Scientist: The target is a DUF4031 domain-containing protein, or possibly one domain of it: MTVYVDDMRARFGRMTMCHMIADSDDELHAMADLIGVKRKWHQAPPAHDSHYDIALSKRAKAVAAGAVEITLRQCAAMSAYRRMTQLPLPKPHMAELMFANFIKARNELGRG

The starting binder is a nanobody: EVQLVESGGGTVQPGGSLRLSCEVSGTGIRIPNLGWDRQAPGKQRELVATISRKGVAAYADSVKGRFAISRDKDKNTVYLEMNNLKPEDTAVYYCDVFYYDRDTDQFNFSWGQGTQVTVSS

A model of the two together, with the target as the first chain:
């Protein structure tokens, strides 16, 4: 069971933020506790797939504690799969492959 | 509506091989990814193999090197060749499709009813 952090660099005030997801909420919250991230940063269903937005300093702590680094694209695909299917997160490379068709289909159908 | 017809399940001895097939049909299906999930007794369902429209494949670590996914270029048919089967491969295997549905303008994920694979020691 694994915790993942992506490589998003989104500004929030003076902080730069990324996503943290995990195979289960127990693991997600345990990592959040370990790295000092409060529950107010947790976003959850139905509006979001379960994750935290975390600052880059907290990201570094998560990686030091064993979190696996993934790309933003992989994170988005993994979260989308779990939201659509209600099944566990797929491996990052499998999720990315699945959703590559999504981008191509949108372009072929004239959607932005 | 999407229909998935699975075949090829059965019982084999450890080290044996099986080939699963799945035919996917339905109106409005565009640009599908095809794949296979499995669920062993008491375990969470897991995605084991997926293949894109272009034939690019990806695998779960537990089956890499032993399983091979392929698809027919002219049909929405997907195959899973399973080699060197182990008791831990015992599960219900589900064909899956991830596709754009032109009729509803939505992406959908659908599965078949599953086929049992049993690897007896």

How does it sit?

Colleague: It lies against a helical, largely hydrophobic surface. Its CDR1 meets target Met98, Asn101 and Ala105, and CDR2 covers His93, Met94, Leu97 and Met98. Aromatic side chains in CDR3 stretch from target Tyr81 to Leu109, while the framework touches Leu87 and Pro88, among others. Numbering is sequential along each chain, with no antibody scheme. Every structure and every effect on binding here is a computed prediction, not a measurement.

Scientist: Would swapping the starting design for the Tyr59Gln mutant improve our hit?

Colleague: No, it's a predicted setback. Binder Tyr59, in CDR2, makes a backbone hydrogen bond with target His93, and the mutant has no reliable pose. Glutamine keeps the backbone, so the ring may help position this segment.

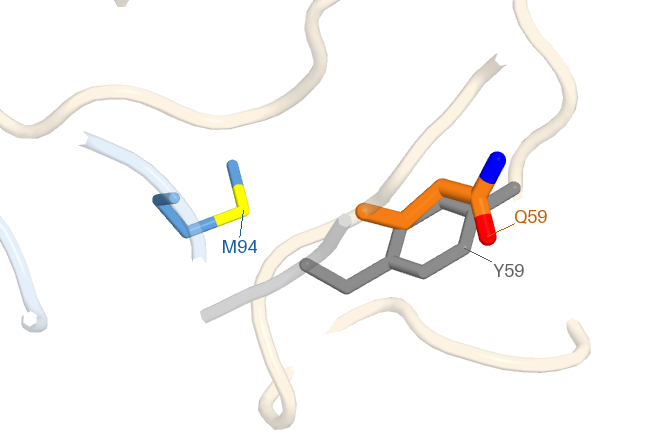
Binder Tyr59Gln beside target Met94, with the old side chain gray, the new one orange and target residues blue. Here and below, any dashes link polar atoms that lie close in one sampled model; the description keeps to bonds found in a majority of the models.

Scientist: Up, down or flat: how does Asn33Ala + Arg53Ser + Ala57Thr + Ala58Leu affect binding?

Colleague: Far down, by prediction, with the placement uncertain. In the parent sequence, Asn33 hydrogen-bonds to target Asn101 and the backbone of Met98, which alanine's side chain cannot do. Leucine might also crowd the spot where binder Ala58 meets target Met94. Binder Arg53 and Ala57 only graze the target, but any of these changes could contribute.

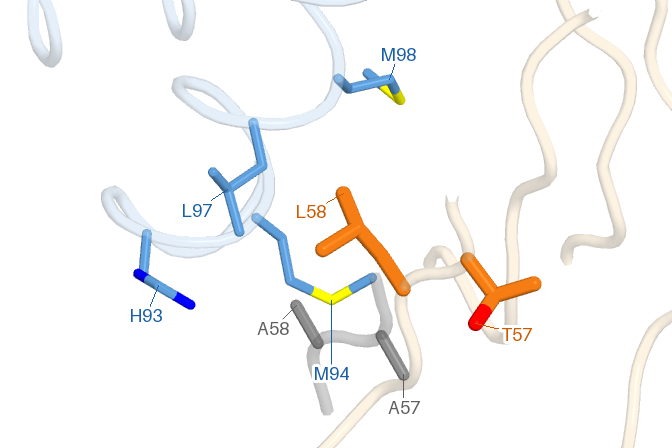
Binder Ala58Leu and Ala57Thr with target His93, Met94, Leu97 and Met98.

Scientist: Does Val56Tyr + Phe98Ser + Asn108Arg + Phe109Leu enhance binding?

Colleague: No, predicted binding drops sharply, and no dependable pose emerges. Binder Phe98 rests on target Met84, Met98 and Phe99, and binder Phe109 on Tyr81, Thr85 and Met98. Removing both rings probably leaves that greasy patch poorly covered. The mutant also puts extra bulk by target Leu97 and charge near Met84.

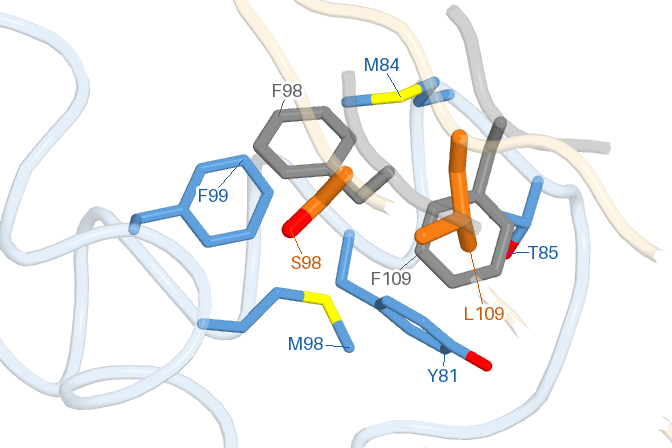
Binder Phe109Leu and Phe98Ser with target Tyr81, Met84, Thr85, Met98 and Phe99.

Scientist: Is Ile31Leu + Thr50Arg + Phe98Tyr favourable?

Colleague: It's predicted to be unfavourable. Binder Ile31 lies against target Ala105, Thr50 against Met94 and Met98, and Phe98 in the hydrophobic patch. Arginine's charge and tyrosine's hydroxyl may be costly to bury there, though without a trustworthy pose that's only an inference.

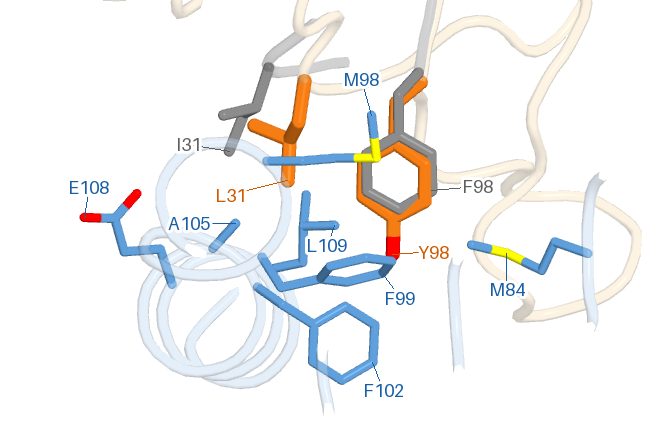
Binder Phe98Tyr and Ile31Leu with nearby target residues, including Met84, Met98, Phe99 and Ala105.

Scientist: Would Lys54Arg + Phe107Leu + Phe109Gly improve on the parent sequence?

Colleague: No, the prediction is a setback, with no clear binding position. Binder Lys54 has no lasting contact, so I suspect the lost CDR3 rings. Leucine offers target Phe102 and Ala105 less surface than Phe107 does, and glycine leaves no side chain to cover target Tyr81, Thr85 and Met98.

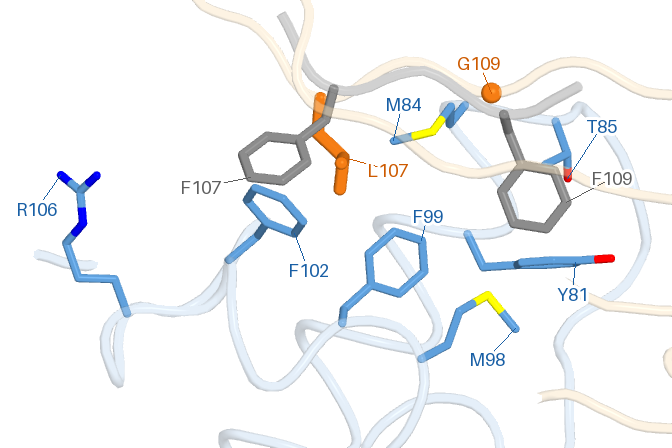
Binder Phe107Leu and Phe109Gly with nearby target residues, including Tyr81, Thr85, Met98 and Phe102.

Scientist: Which way does Asn33Gly + Ala57Gln + Ala58Glu + Phe98Leu move binding?

Colleague: Down, as computed, and the pose is unresolved. The binder gives up Asn33's hydrogen-bonding side chain and Phe98's ring, enlarges Ala57, and brings an acid to where Ala58 meets target Met94. Each is a plausible cost, but I can't separate them.

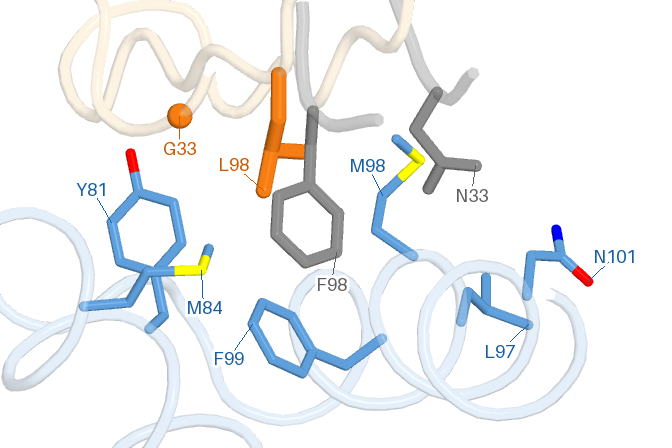
Binder Phe98Leu and Asn33Gly with nearby target residues, including Met84, Met98, Phe99 and Asn101.

Scientist: Does the Asn33Leu + Ala58Leu + Tyr100Trp + Phe107Trp mutant bind better?

Colleague: No, it's expected to bind less well, and it can't be placed with confidence. Binder Asn33 loses its polar group, while side chains grow at Ala58, Tyr100 and Phe107, which face target Met94, Leu109 and Phe102 respectively. One or more may not fit.

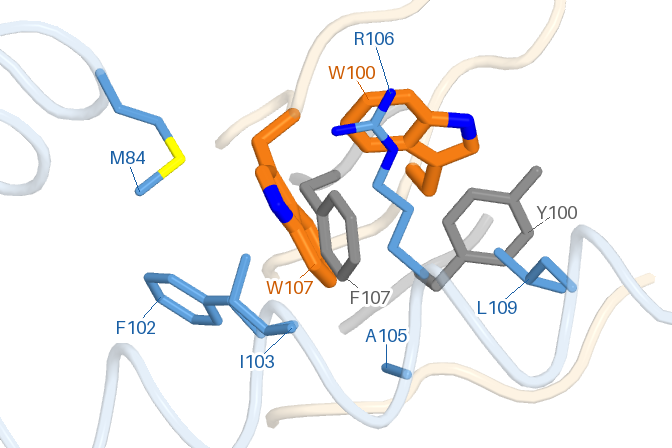
Binder Phe107Trp and Tyr100Trp with nearby target residues, including Phe102, Ala105, Arg106 and Leu109.

Scientist: Is Gln106Arg a favourable change?

Colleague: No, unfavourable in the prediction. Neither residue at this CDR3 position keeps a contact with the target, but framework Trp111 loses its packing on target Leu87. The effect may be indirect, and the contacts don't explain much more.

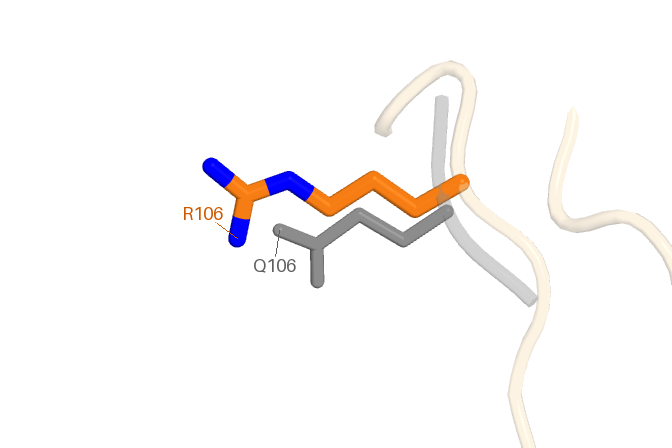
Binder Gln106Arg, with no target residue near enough to draw.

Scientist: Would switching to Ala57Phe improve our hit?

Colleague: No, it's a large predicted setback. Binder Ala57 only brushes target Leu97, yet phenylalanine leaves no credible pose. Its neighbours Val56 and Ala58 pack on the target, so a replacement may disturb how this stretch of CDR2 lies.

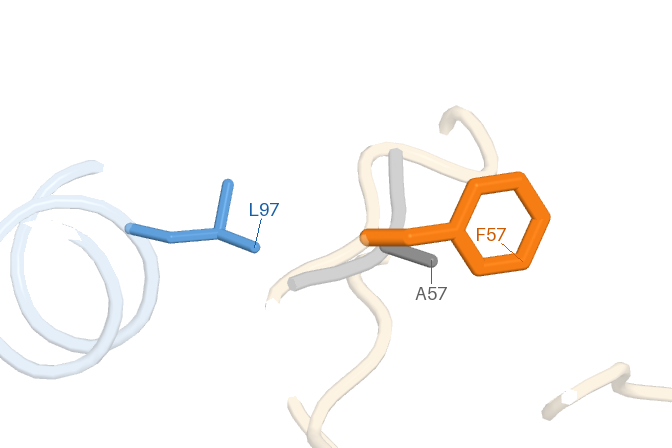
Binder Ala57Phe, laid onto the parent sequence's pose, with target Leu97.

Scientist: Up, down or flat for Ile31Thr + Ser52Leu + Val56Ile?

Colleague: The prediction goes down, with the placement in doubt. Threonine offers target Ala105 less hydrophobic surface than binder Ile31 does. Binder Ser52 skims target Leu97 and Val56 packs against it, so enlarging both could cause crowding. None is singled out.

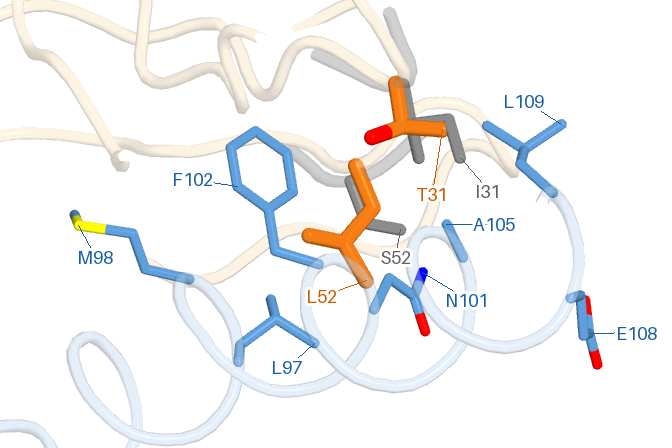
Binder Ile31Thr and Ser52Leu with nearby target residues, including Leu97, Asn101 and Ala105.

Scientist: Does Phe107Trp on its own enhance binding?

Colleague: Yes, it enhances predicted binding, and this mutant becomes the parent sequence. Binder Phe107 touches target Phe102 and Ala105, whereas the tryptophan packs only on Phe102. Its broader ring may suit that aromatic partner better, though no new contact accounts for the gain. The earlier loss with this change probably comes from its companions.

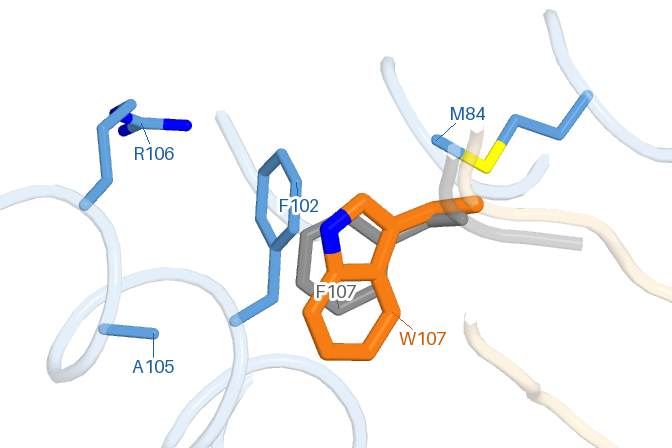
Binder Phe107Trp with target Met84, Phe102, Ala105 and Arg106.

Scientist: Is Asn33Phe + Ser52Thr + Val56Ile favourable?

Colleague: No, it's computed to be strongly unfavourable, with no settled pose. In this parent sequence, Asn33 packs on target Met98 without its earlier hydrogen bonds, and Ser52 and Val56 lie by target Leu97. All three grow, so they may fit poorly together, but the contacts don't reveal the cause.

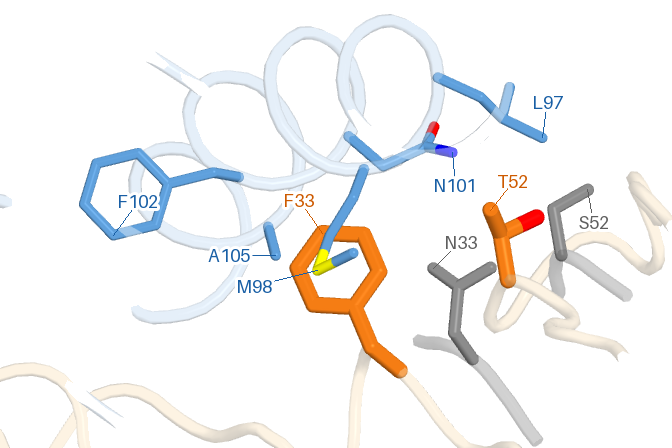
Binder Asn33Phe and Ser52Thr with nearby target residues, including Leu97, Met98 and Asn101.

Scientist: Would Thr50Trp + Tyr59Phe + Phe98Tyr + Phe109Gly be an improvement?

Colleague: No, a major setback is predicted, and the pose is unreliable. Binder Phe98 and Phe109 share target Met84, Met98 and Phe99, so adding a hydroxyl to one and stripping the other probably spoils that cluster. Tryptophan may also be too big where binder Thr50 meets target Met94, and Tyr59 loses its hydroxyl near target His93.

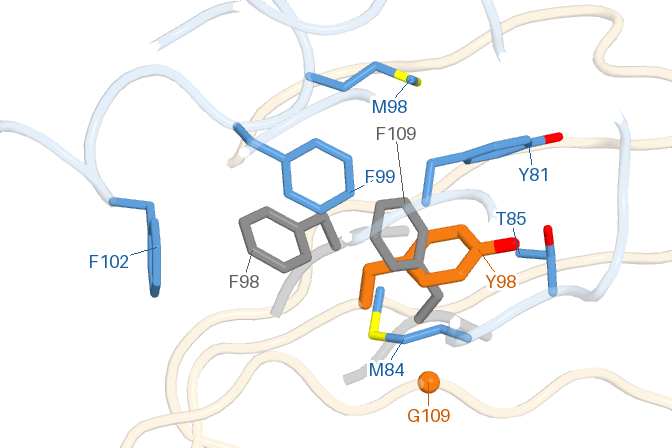
Binder Phe98Tyr and Phe109Gly with nearby target residues, including Met84, Met98, Phe99 and Phe102.

Scientist: Which way does Pro32Ile + Asn33Phe + Val56Ile send binding?

Colleague: Up, by prediction, so all three changes carry forward. Binder Pro32 has no lasting contact, but Ile32 packs on target Asn101 and Ala105. Binder Phe33 and Ile56 keep their predecessors' contacts with Met98 and Leu97.

Elsewhere, binder Arg30 gains a salt bridge with target Glu108, Thr50 picks up Met98, and Tyr100 picks up Leu109. Binder Phe98 lets go of target Met98 and Phe99, and Phe109 of Met98. Replacing the rigid proline may let CDR1 settle against the helix. Asn33Phe + Val56Ile fares badly alongside Ser52Thr, so context evidently matters, though no change is isolated.

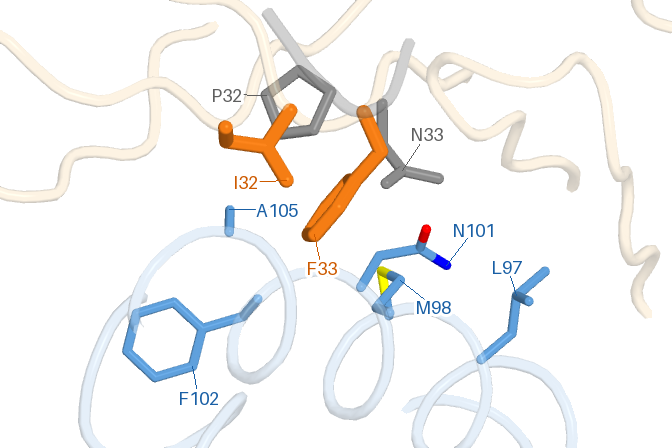
Binder Asn33Phe and Pro32Ile with nearby target residues, including Met98, Asn101 and Ala105.

Scientist: Does Phe33Pro + Phe98Leu + Tyr100Asp strengthen binding?

Colleague: No, modelled binding falls steeply, and no convincing pose remains. The binder loses the rings of Phe33 on target Met98, Phe98 on Met84 and Phe102, and Tyr100 on Leu109. Smaller side chains probably leave gaps, and aspartate is a poor partner for leucine.

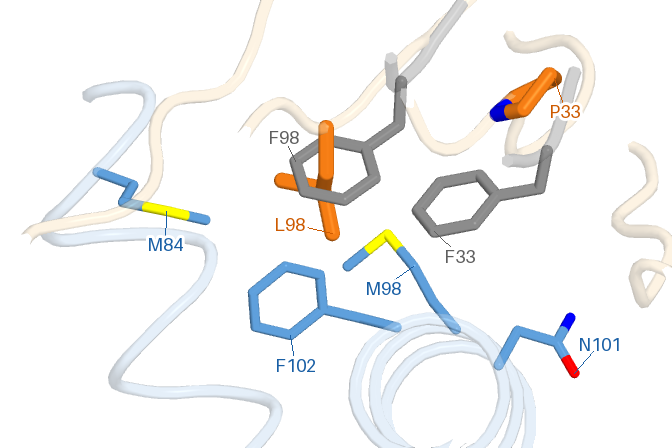
Binder Phe98Leu and Phe33Pro with target Met84, Met98, Asn101 and Phe102.

Scientist: Is Ala57Ile a favourable change?

Colleague: It's predicted to be very unfavourable. Like alanine, the isoleucine only grazes target Leu97, but contacts shift elsewhere. Binder Ile32 loses target Asn101, Thr50 loses Met94, and Phe109 loses Met84. Meanwhile binder Phe33 gains Asn101, Arg45 gains Pro88, and Phe109 gains Leu87. That suggests the binder sits differently, although it doesn't explain so large a drop.

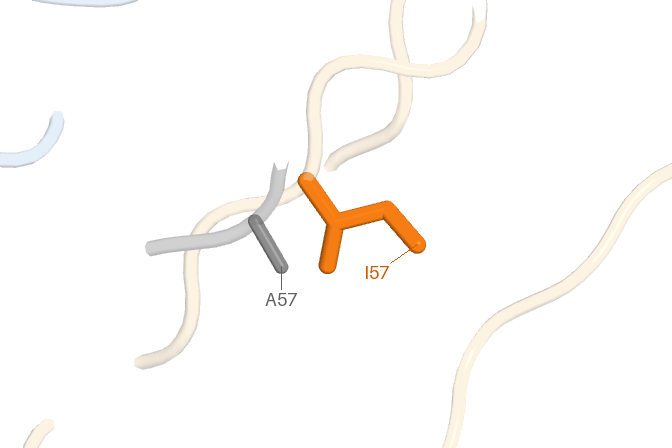
Binder Ala57Ile, with no target residue within drawing distance.

Scientist: Would trading the parent sequence for Thr50Met + Ala57Gly + Phe98Asp + Trp107Val help?

Colleague: No, it's a severe predicted setback, without a believable pose. Aspartate puts charge where binder Phe98 meets target Met84 and Phe102. Valine can hardly replace Trp107, which by now spans target Phe102, Ala105 and Arg106. Lengthening binder Thr50 against the methionines and loosening CDR2 with glycine may add to the cost.

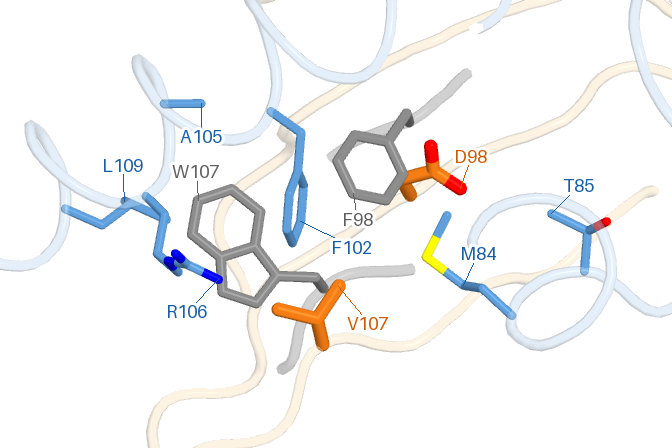
Binder Trp107Val and Phe98Asp with nearby target residues, including Met84, Phe102, Ala105 and Arg106.

Scientist: Up, down or flat for Ser52Thr + Lys54Gly + Asp105Arg + Asn108Gly?

Colleague: Up in the prediction, and all four changes are kept. Binder Ser52 just brushes target Asn101, whereas threonine, with its extra methyl, packs on Leu97 and Asn101. Binder Lys54 sits near target Lys104, so glycine may relieve repulsion. Binder positions 105 and 108 make no lasting contact before or after. Binder Phe109 gains target Leu87 but leaves Tyr81 and Met84, and Trp111 leaves Thr85. The credit belongs to the combination.

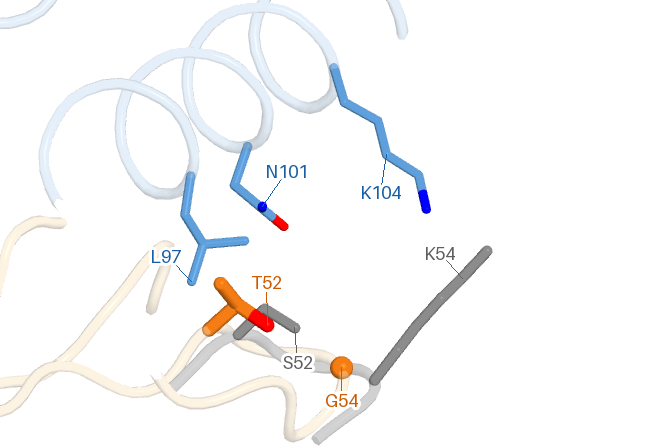
Binder Ser52Thr and Lys54Gly with target Leu97, Asn101 and Lys104.

Scientist: Which design is best overall?

Colleague: That last mutant, which has a confidently modelled interface and is predicted to bind far better than the start: EVQLVESGGGTVQPGGSLRLSCEVSGTGIRIIFLGWDRQAPGKQRELVATITRGGIAAYADSVKGRFAISRDKDKNTVYLEMNNLKPEDTAVYYCDVFYYDRDTRQWGFSWGQGTQVTVSS

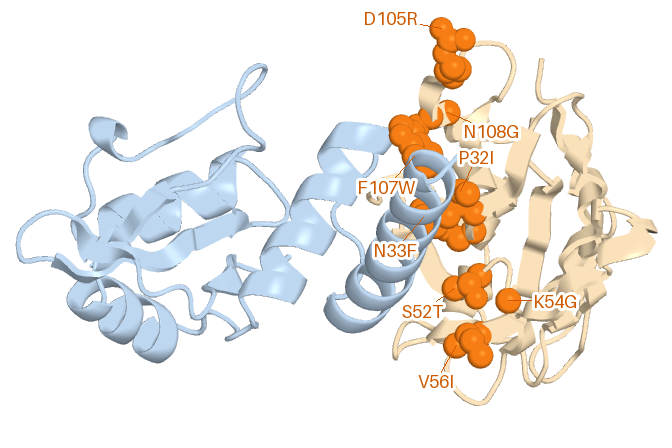
The final complex, with the target pale blue, the binder pale orange and side chains that differ from the start as orange spheres.

Scientist: So what does this target want from a binder?

Colleague: The predictions favor hydrophobic cover over its helices. In CDR3, that means aromatic rings: Phe98 on target Met84 and Phe102, Tyr100 on Leu109, Phe109 on Thr85 and Leu87, and Trp107 across Phe102, Ala105, Arg106 and Leu109. The tryptophan is the only gain traced to a single change.

In CDR1, they favor Ile32 against target Asn101 and Ala105, Phe33 on Met98, and a positive Arg30 beside Glu108. Around target Met94, Leu97 and Met98, they favor the binder's modestly sized Leu47, Thr50, Thr52, Ile56 and Ala58. Binder Tyr59 holds the backbone hydrogen bond with target His93, and framework Gln44 and Arg45 cover Pro88 and Leu87.

The clearest predicted penalties, each from a single change, are for bulk at binder Ala57, glutamine at Tyr59 and arginine at Gln106. Less directly, the combined mutants argue against removing CDR3 rings, burying charge on the hydrophobic patch, or keeping a positive charge beside target Lys104.